Client: The target is the ferric uptake regulation protein.

Target sequence: MGNVNKQQLKKTIRFANAKCEASGKKLTEKRQQVLEILLHAKTPLSAYELTDQFNKVMGGPILAMSVYRILDVLESVGLVHRLKSENKFMACSHLNAGCQHQLSMFLICRSCNKVVEMDDANDKVKALFNQIEVTGFTPSGSQLEISGLCCQCKLKPLKSN

Starting minibinder: SILEDFLRRFPNPTAELFREVRARVESGELTDEEVRAIFRGFDSNLDDLDDDEVYRRLRARGASDEEIQAVFNVWNAVYRRRAAQ

Computed backbone of the complex, before any changes:
Amino acid sequence: MGNVNKQQLKKTIRFANAKCEASGKKLTEKRQQVLEILLHAKTPLSAYELTDQFNKVMGGPILAMSVYRILDVLESVGLVHRLKSENKFMACSHLNAGCQHQLSMFLICRSCNKVVEMDDANDKVKALFNQIEVTGFTPSGSQLEISGLCCQCKLKPLKSN
Amino acid sequence: SILEDFLRRFPNPTAELFREVRARVESGELTDEEVRAIFRGFDSNLDDLDDDEVYRRLRARGASDEEIQAVFNVWNAVYRRRAAQ
Repeated sequence: MGNVNKQQLKKTIRFANAKCEASGKKLTEKRQQVLEILLHAKTPLSAYELTDQFNKVMGGPILAMSVYRILDVLESVGLVHRLKSENKFMACSHLNAGCQHQLSMFLICRSCNKVVEMDDANDKVKALFNQIEVTGFTPSGSQLEISGLCCQCKLKPLKSN
Repeated sequence: SILEDFLRRFPNPTAELFREVRARVESGELTDEEVRAIFRGFDSNLDDLDDDEVYRRLRARGASDEEIQAVFNVWNAVYRRRAAQ
């Protein structure tokens, strides 16, 4: 998550379009524009923040209800993740890598609000979810959200007083 | 099926049908999946359209402003429920 340059954006949009087509969906202009806002966002955005950004930056008015329907499509094809603890959305961090995943862990910094996505390509994440299932517990979803401090925020000096 | 029950009660999809669907979303009687099934039975093409395309398609089918608003009110009720969870 973060800023992307123009060339990386073109590559990411080609991948997103292919992923939509593989799922029988279209990456319409508005769907692409919402995805682009999320790709450039430094932190996850709520649907209302997304709507406000779209109306300020993109061509033409959009309603929050329409943004939610767009987000539902983008989430269904794996381009966007919903962070349930905050009801906010982020672009999948692995769009340029072309990864397929069903399991995700999100590390949310409570100070700067940046999010790190770890998925089941990480053997330890996969082992964690496997261990949960071994207990007989069935998680309601395939994602974990963990709040904490990122390395940069942890390194900030404390006030001497 | 839940779609068959609705179509039997409301043989011509109208604002009344969608107001009843909205009420059942608000009461918790219908899941998101059941709402999608109702809309697929009504018009299977709506699922992959952006909202301005939905508006144009419903208008082209002869829907009134009231009928179109009733459709969008269902979707808004689904969204409000998801936001509250």

Consultant: Every structure and binding outcome here is a computer prediction, not a measurement.

Client: Would a binder with Arg82→Trp outcompete the starting design for the target?

Consultant: Yes, it is predicted to. The binder's Arg82, in helix 5, forms a salt bridge with target Asp72 and a backbone hydrogen bond to target Arg82. Tryptophan instead packs against the target's Ala47, Tyr68, Arg82, Asn87 and Phe89, a partly aromatic patch that probably suits its broad ring. Binder Tyr79 also gains contact with target Ala64 and Met65. This variant becomes the template for further substitutions.

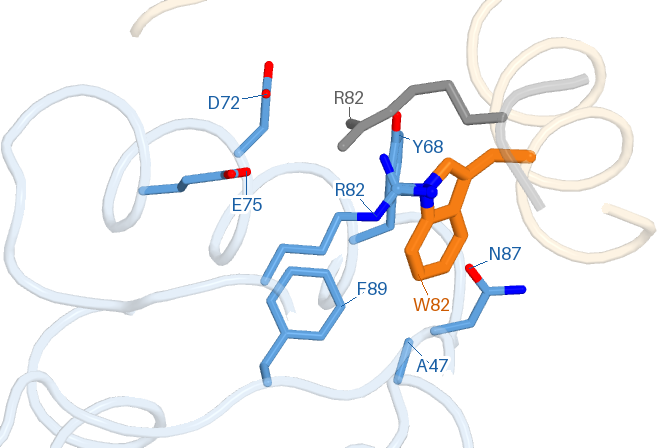
Arg82→Trp, with the old side chain gray, the new one orange, and target residues including Ala47, Tyr68, Asp72 and Phe89 blue. Throughout, dashed lines are the polar contacts of just the one model drawn; a bond that most other predictions lack is treated as absent in the text.

Client: How's binding affected by Arg36→Lys + Asn76→Asp?

Consultant: Positively, in the prediction. Arg36, in binder helix 3, only grazes target Asp72, whereas lysine forms a salt bridge with it. Position 76, in helix 5, just brushes target Met65 either way. The bridge is a plausible explanation, though this round cannot separate the substitutions. Both enter the template.

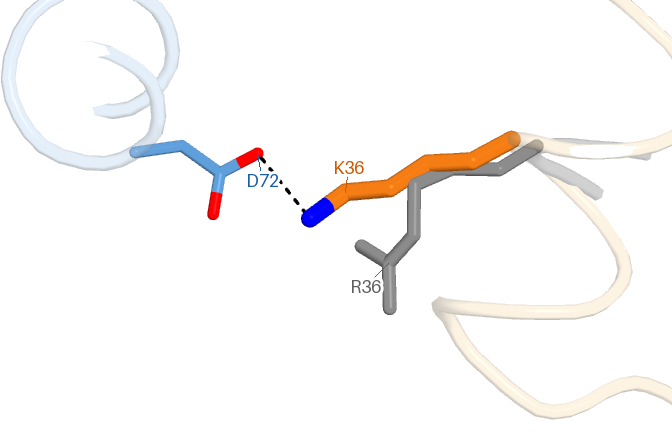
Arg36→Lys beside target Asp72.

Client: True or false: Asp32→Glu + Gly41→His makes the binder weaker.

Consultant: False, its predicted binding strengthens. Both sit in helix 3. Asp32 scarcely reaches target Tyr68, while the longer glutamate hydrogen-bonds to it and rests against it, perhaps outweighing the like charge of nearby target Asp72. Position 41 has no lasting target contact before or after, and binder Trp82 loses its packing against target Arg82. Both substitutions carry forward, their separate effects unknown.

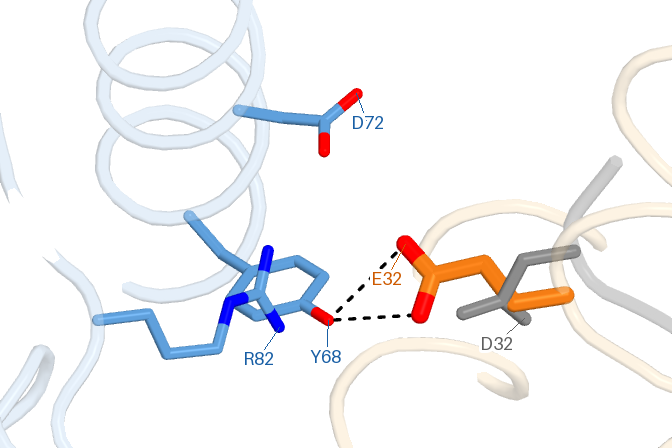
Asp32→Glu with target Tyr68, Asp72 and Arg82.

Client: Would the Trp75→Gln + Tyr79→Met variant outcompete the template?

Consultant: No, it is expected to lose badly. In binder helix 5, Trp75 lies against target Met65 and Arg69, and Tyr79 against target Ala64, Met65 and Tyr68. The variant cannot be placed reliably on the target, so its contacts are unknown. Exchanging both rings for flexible chains probably removes too much packing surface. The template stands.

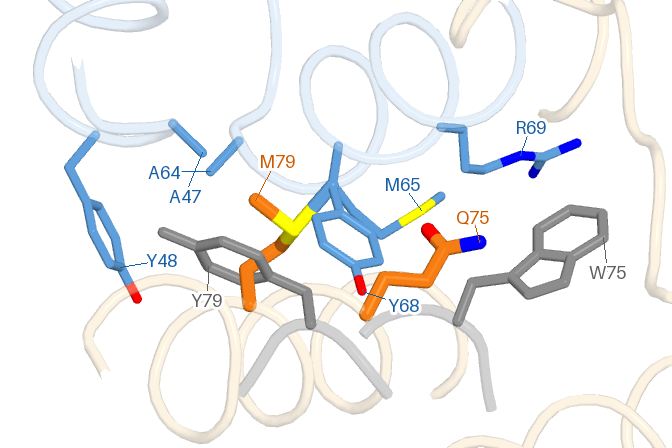
Trp75→Gln + Tyr79→Met with target residues including Ala64, Met65, Tyr68 and Arg69.

Client: What does Asp50→Pro do to binding?

Consultant: It sharply lowers predicted binding. Asp50, in a binder loop, packs against and hydrogen-bonds to target Thr28, and forms a salt bridge with target Arg31. With proline, no dependable binding arrangement emerges. Proline lacks the carboxylate and restricts the backbone, and either could matter. Aspartate stays.

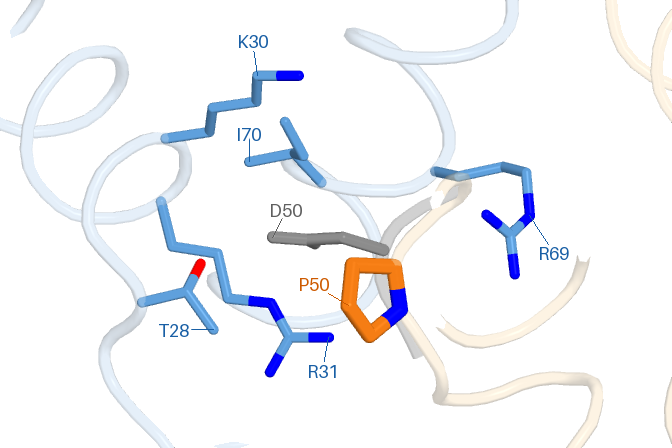
Asp50→Pro laid onto the earlier design's pose, near target Thr28, Lys30 and Arg31.

Client: True or false: Asp50→Pro + Asp52→Glu weakens the binder.

Consultant: True, it is modelled as far weaker, with no trustworthy placement. The carboxylate that engages target Thr28 and Arg31 is gone again. Asp52, in binder helix 4, has no stable target contact in the template, and lengthening it does not rescue the proline. Neither substitution is kept.

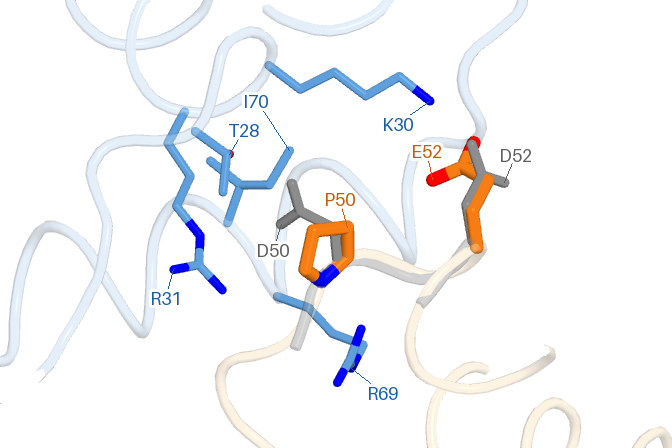
Asp50→Pro + Asp52→Glu overlaid on the earlier pose, with target Thr28, Lys30 and Arg31.

Client: Would Lys36→Arg + Asp52→Glu beat the template to the target?

Consultant: No, it is predicted to fall far behind and is dropped. It replaces the lysine paired with target Asp72, and its bound position is uncertain. The contacts don't explain so large a loss, since the starting binder also carries Arg36 and the template's Asp52 has no steady partner.

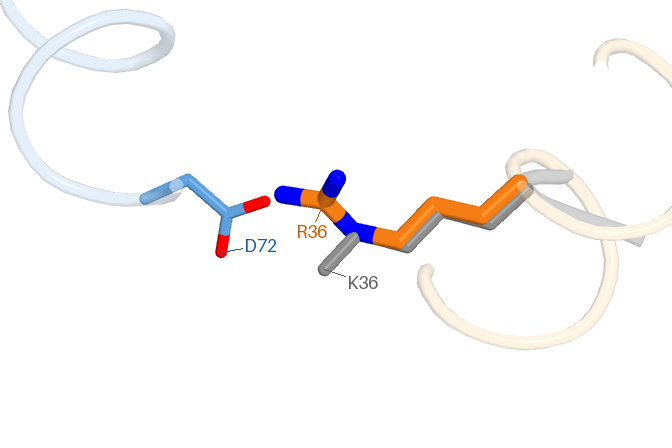
Lys36→Arg superimposed on the earlier pose, beside target Asp72.

Client: How's binding affected by Asp50→Asn + Asp76→His?

Consultant: Very negatively, by prediction, and no convincing complex forms. Asparagine keeps roughly the shape of binder Asp50 but lacks the charge that pairs with target Arg31, suggesting that charge matters here. However, histidine also adds bulk where binder Asp76 skims target Met65, so either could be responsible. The template is unchanged.

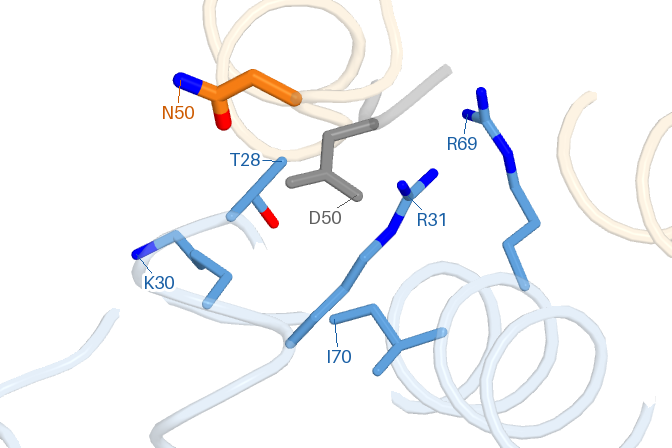
Asp50→Asn with target residues including Thr28, Lys30 and Arg31.

Client: True or false: Leu49→Tyr + Asp52→Asn gives a weaker binder.

Consultant: True, computed binding is much weaker, so both are discarded. Leu49, in the binder's loop, makes a backbone hydrogen bond to target Arg69, which tyrosine could in principle keep. With no reliable structure for the variant, the cause is unclear. The ring might disturb the loop, or neutralizing position 52 might reduce attraction to this basic part of the target.

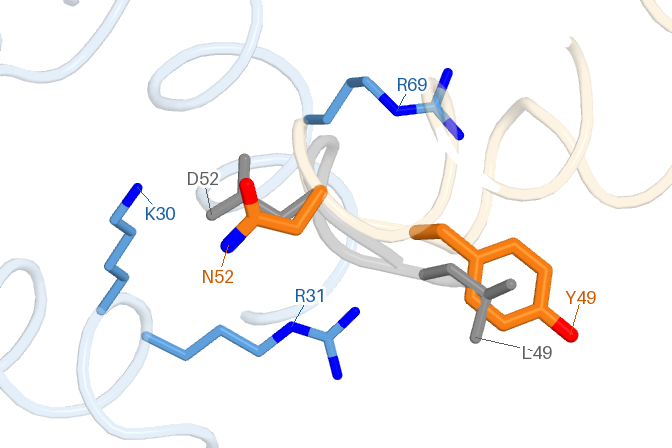
Leu49→Tyr + Asp52→Asn with target Lys30, Arg31 and Arg69.

Client: Would the Lys36→His + Leu49→Arg variant outcompete the template?

Consultant: No, it is expected to lose heavily, and its docking is unresolved. Histidine, shorter and mostly neutral, is probably a poor replacement in the salt bridge to target Asp72. Arginine brings positive charge to a loop beside target Arg31 and Arg69, which may repel it. Neither carries forward.

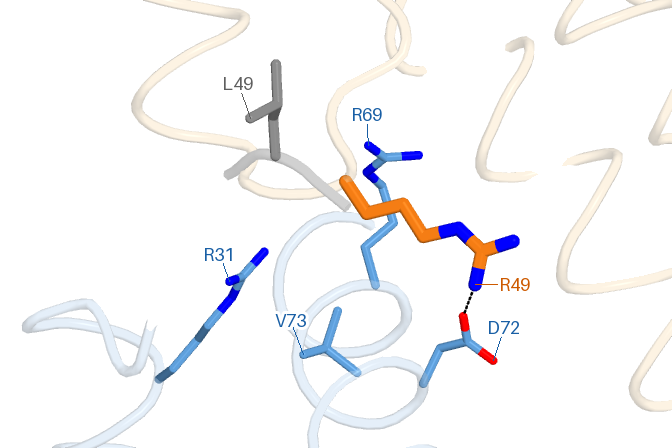
Leu49→Arg with target Arg31, Arg69, Asp72 and Val73.

Client: How does binding respond to Asp47→Asn + Trp75→Tyr?

Consultant: Positively, according to the prediction. In the binder's loop, Asp47 has a backbone hydrogen bond to target Arg69, while asparagine only brushes target Arg69 and Val73. Tyr75 keeps tryptophan's packing against target Arg69 but not Met65.

Elsewhere, binder Asp50 gains packing against target Arg31, and binder Val78 against target Tyr68. Binder Trp82 gains a backbone hydrogen bond to target Arg82 but stops packing against target Asn87 and Phe89. The smaller ring may let the interface settle differently, though neither substitution is tested alone. Both join the template.

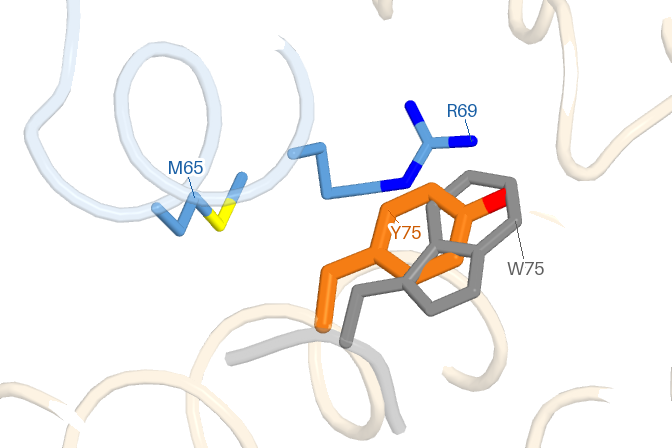
Trp75→Tyr with target Met65 and Arg69.

Client: True or false: Lys36→Tyr + Phe72→Tyr weakens binding.

Consultant: True, predicted binding drops steeply, leaving no credible bound arrangement. Tyrosine cannot reproduce binder Lys36's salt bridge with target Asp72. Phe72, in binder helix 5, rests on target Met65, where an added hydroxyl may be awkward to bury. Either could contribute, and the template takes neither.

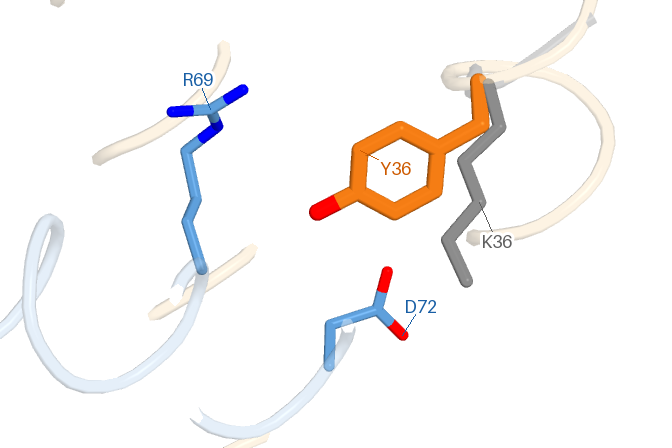
Lys36→Tyr laid onto the earlier pose, with target Arg69 and Asp72.

Client: Would Leu49→Asp + Tyr75→Asp win out over the template?

Consultant: No, it is modelled as far weaker and is set aside. The binder sits differently on the target. Its residue 49 goes from a backbone hydrogen bond with target Arg69 to a glancing touch, and its residue 75 from packing against that arginine to no consistent contact. Negative charge near an arginine is apparently not enough.

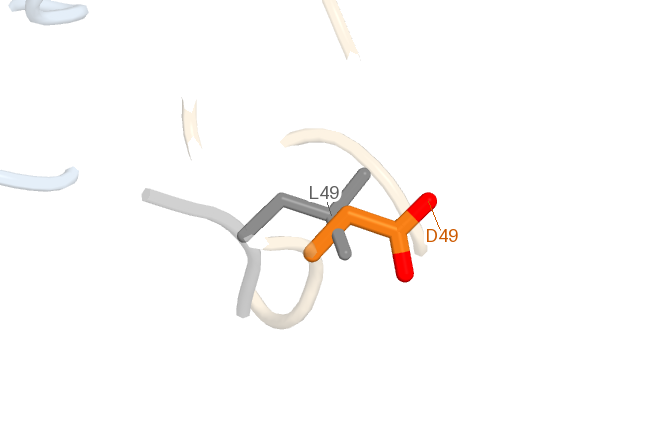
Leu49→Asp, with the old binder laid onto the new pose and no target residue close enough to draw.

Client: How's binding affected by Lys36→Asn?

Consultant: Negatively, with a large predicted loss. The short, neutral asparagine gives up the salt bridge to target Asp72 and finds no steady replacement. Binder Val78 also loses its packing against target Tyr68, and binder Trp82 its backbone hydrogen bonds to target Arg82 and Asn87. This lone substitution suggests that Lys36 helps keep helix 5 seated too. Lysine stays.

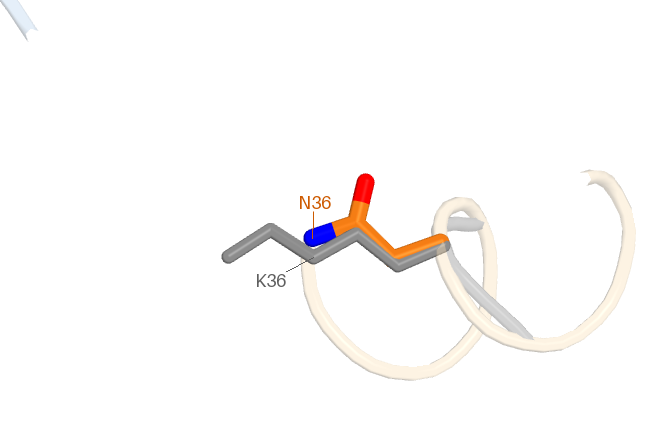
Lys36→Asn, with the old binder overlaid on the new pose and no target residue near enough to show.

Client: True or false: Tyr75→Glu makes the binder weaker.

Consultant: True, it is predicted to be far weaker, with no clear placement on the target. Glutamate could in principle pair with target Arg69, but it removes the ring lying against that residue. Since tryptophan and tyrosine both pack there, the position seems to need an aromatic face. The template keeps Tyr75.

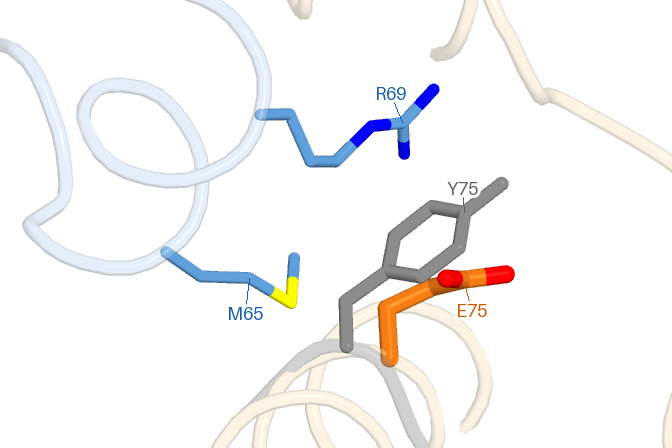
Tyr75→Glu with target Met65 and Arg69.

Client: Would the Asp52→Thr + Tyr79→Val variant outcompete the template?

Consultant: No, it is expected to lose by a wide margin. Valine retains tyrosine's contacts with target Ala64, Met65 and Tyr68, and adds target Tyr48. Threonine loses binder Asp52's faint contact with target Lys30. Farther away, binder Asp50 stops packing against target Thr28, and binder Trp82 and Ala83 lose backbone hydrogen bonds to target Asn87. Those indirect losses may explain the result, but cannot be assigned to either substitution. Neither is adopted.

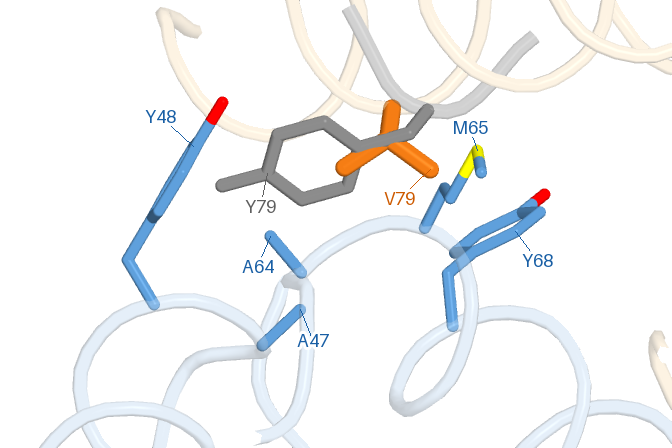
Tyr79→Val with target Ala47, Tyr48, Ala64, Met65 and Tyr68.

Client: Which design is best overall?

Consultant: The one carrying Asp32→Glu + Arg36→Lys + Gly41→His + Asp47→Asn + Trp75→Tyr + Asn76→Asp + Arg82→Trp. It is predicted to bind far better than the start, with a confidently modelled interface.

Final sequence: SILEDFLRRFPNPTAELFREVRARVESGELTEEEVKAIFRHFDSNLNDLDDDEVYRRLRARGASDEEIQAVFNVYDAVYRRWAAQ

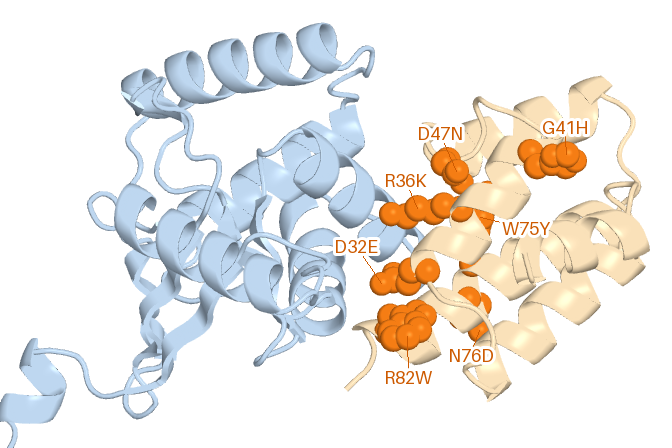
The whole final complex, with the target pale blue, the binder pale orange, and side chains that differ from the start as orange spheres.

Client: What does this target want from a binder?

Consultant: The predictions favor an acidic stretch facing the target's basic residues. Binder Asp48 pairs with target Lys25, binder Asp50 with target Thr28 and Arg31, and binder Asp51 with target Ser66 and Arg69, although only Asp50 is probed by substitution. Binder Leu46 and Leu49 add backbone hydrogen bonds to target Arg69.

They also favor aromatics along helix 5: Phe72 against target Met65, Tyr75 against target Arg69, Tyr79 across target Ala64, Met65 and Tyr68, and tryptophan over arginine at 82, though its final contacts are backbone hydrogen bonds. In helix 3, they favor Lys36 for target Asp72, and Glu32 for target Tyr68 and Arg82.

The clearest things to avoid in the binder are proline at 50, asparagine at 36 and glutamate at 75, each sharply reducing predicted binding alone. Replacing Leu49, Asp52, Phe72 or Tyr79 also looks risky, but that evidence comes only from paired substitutions.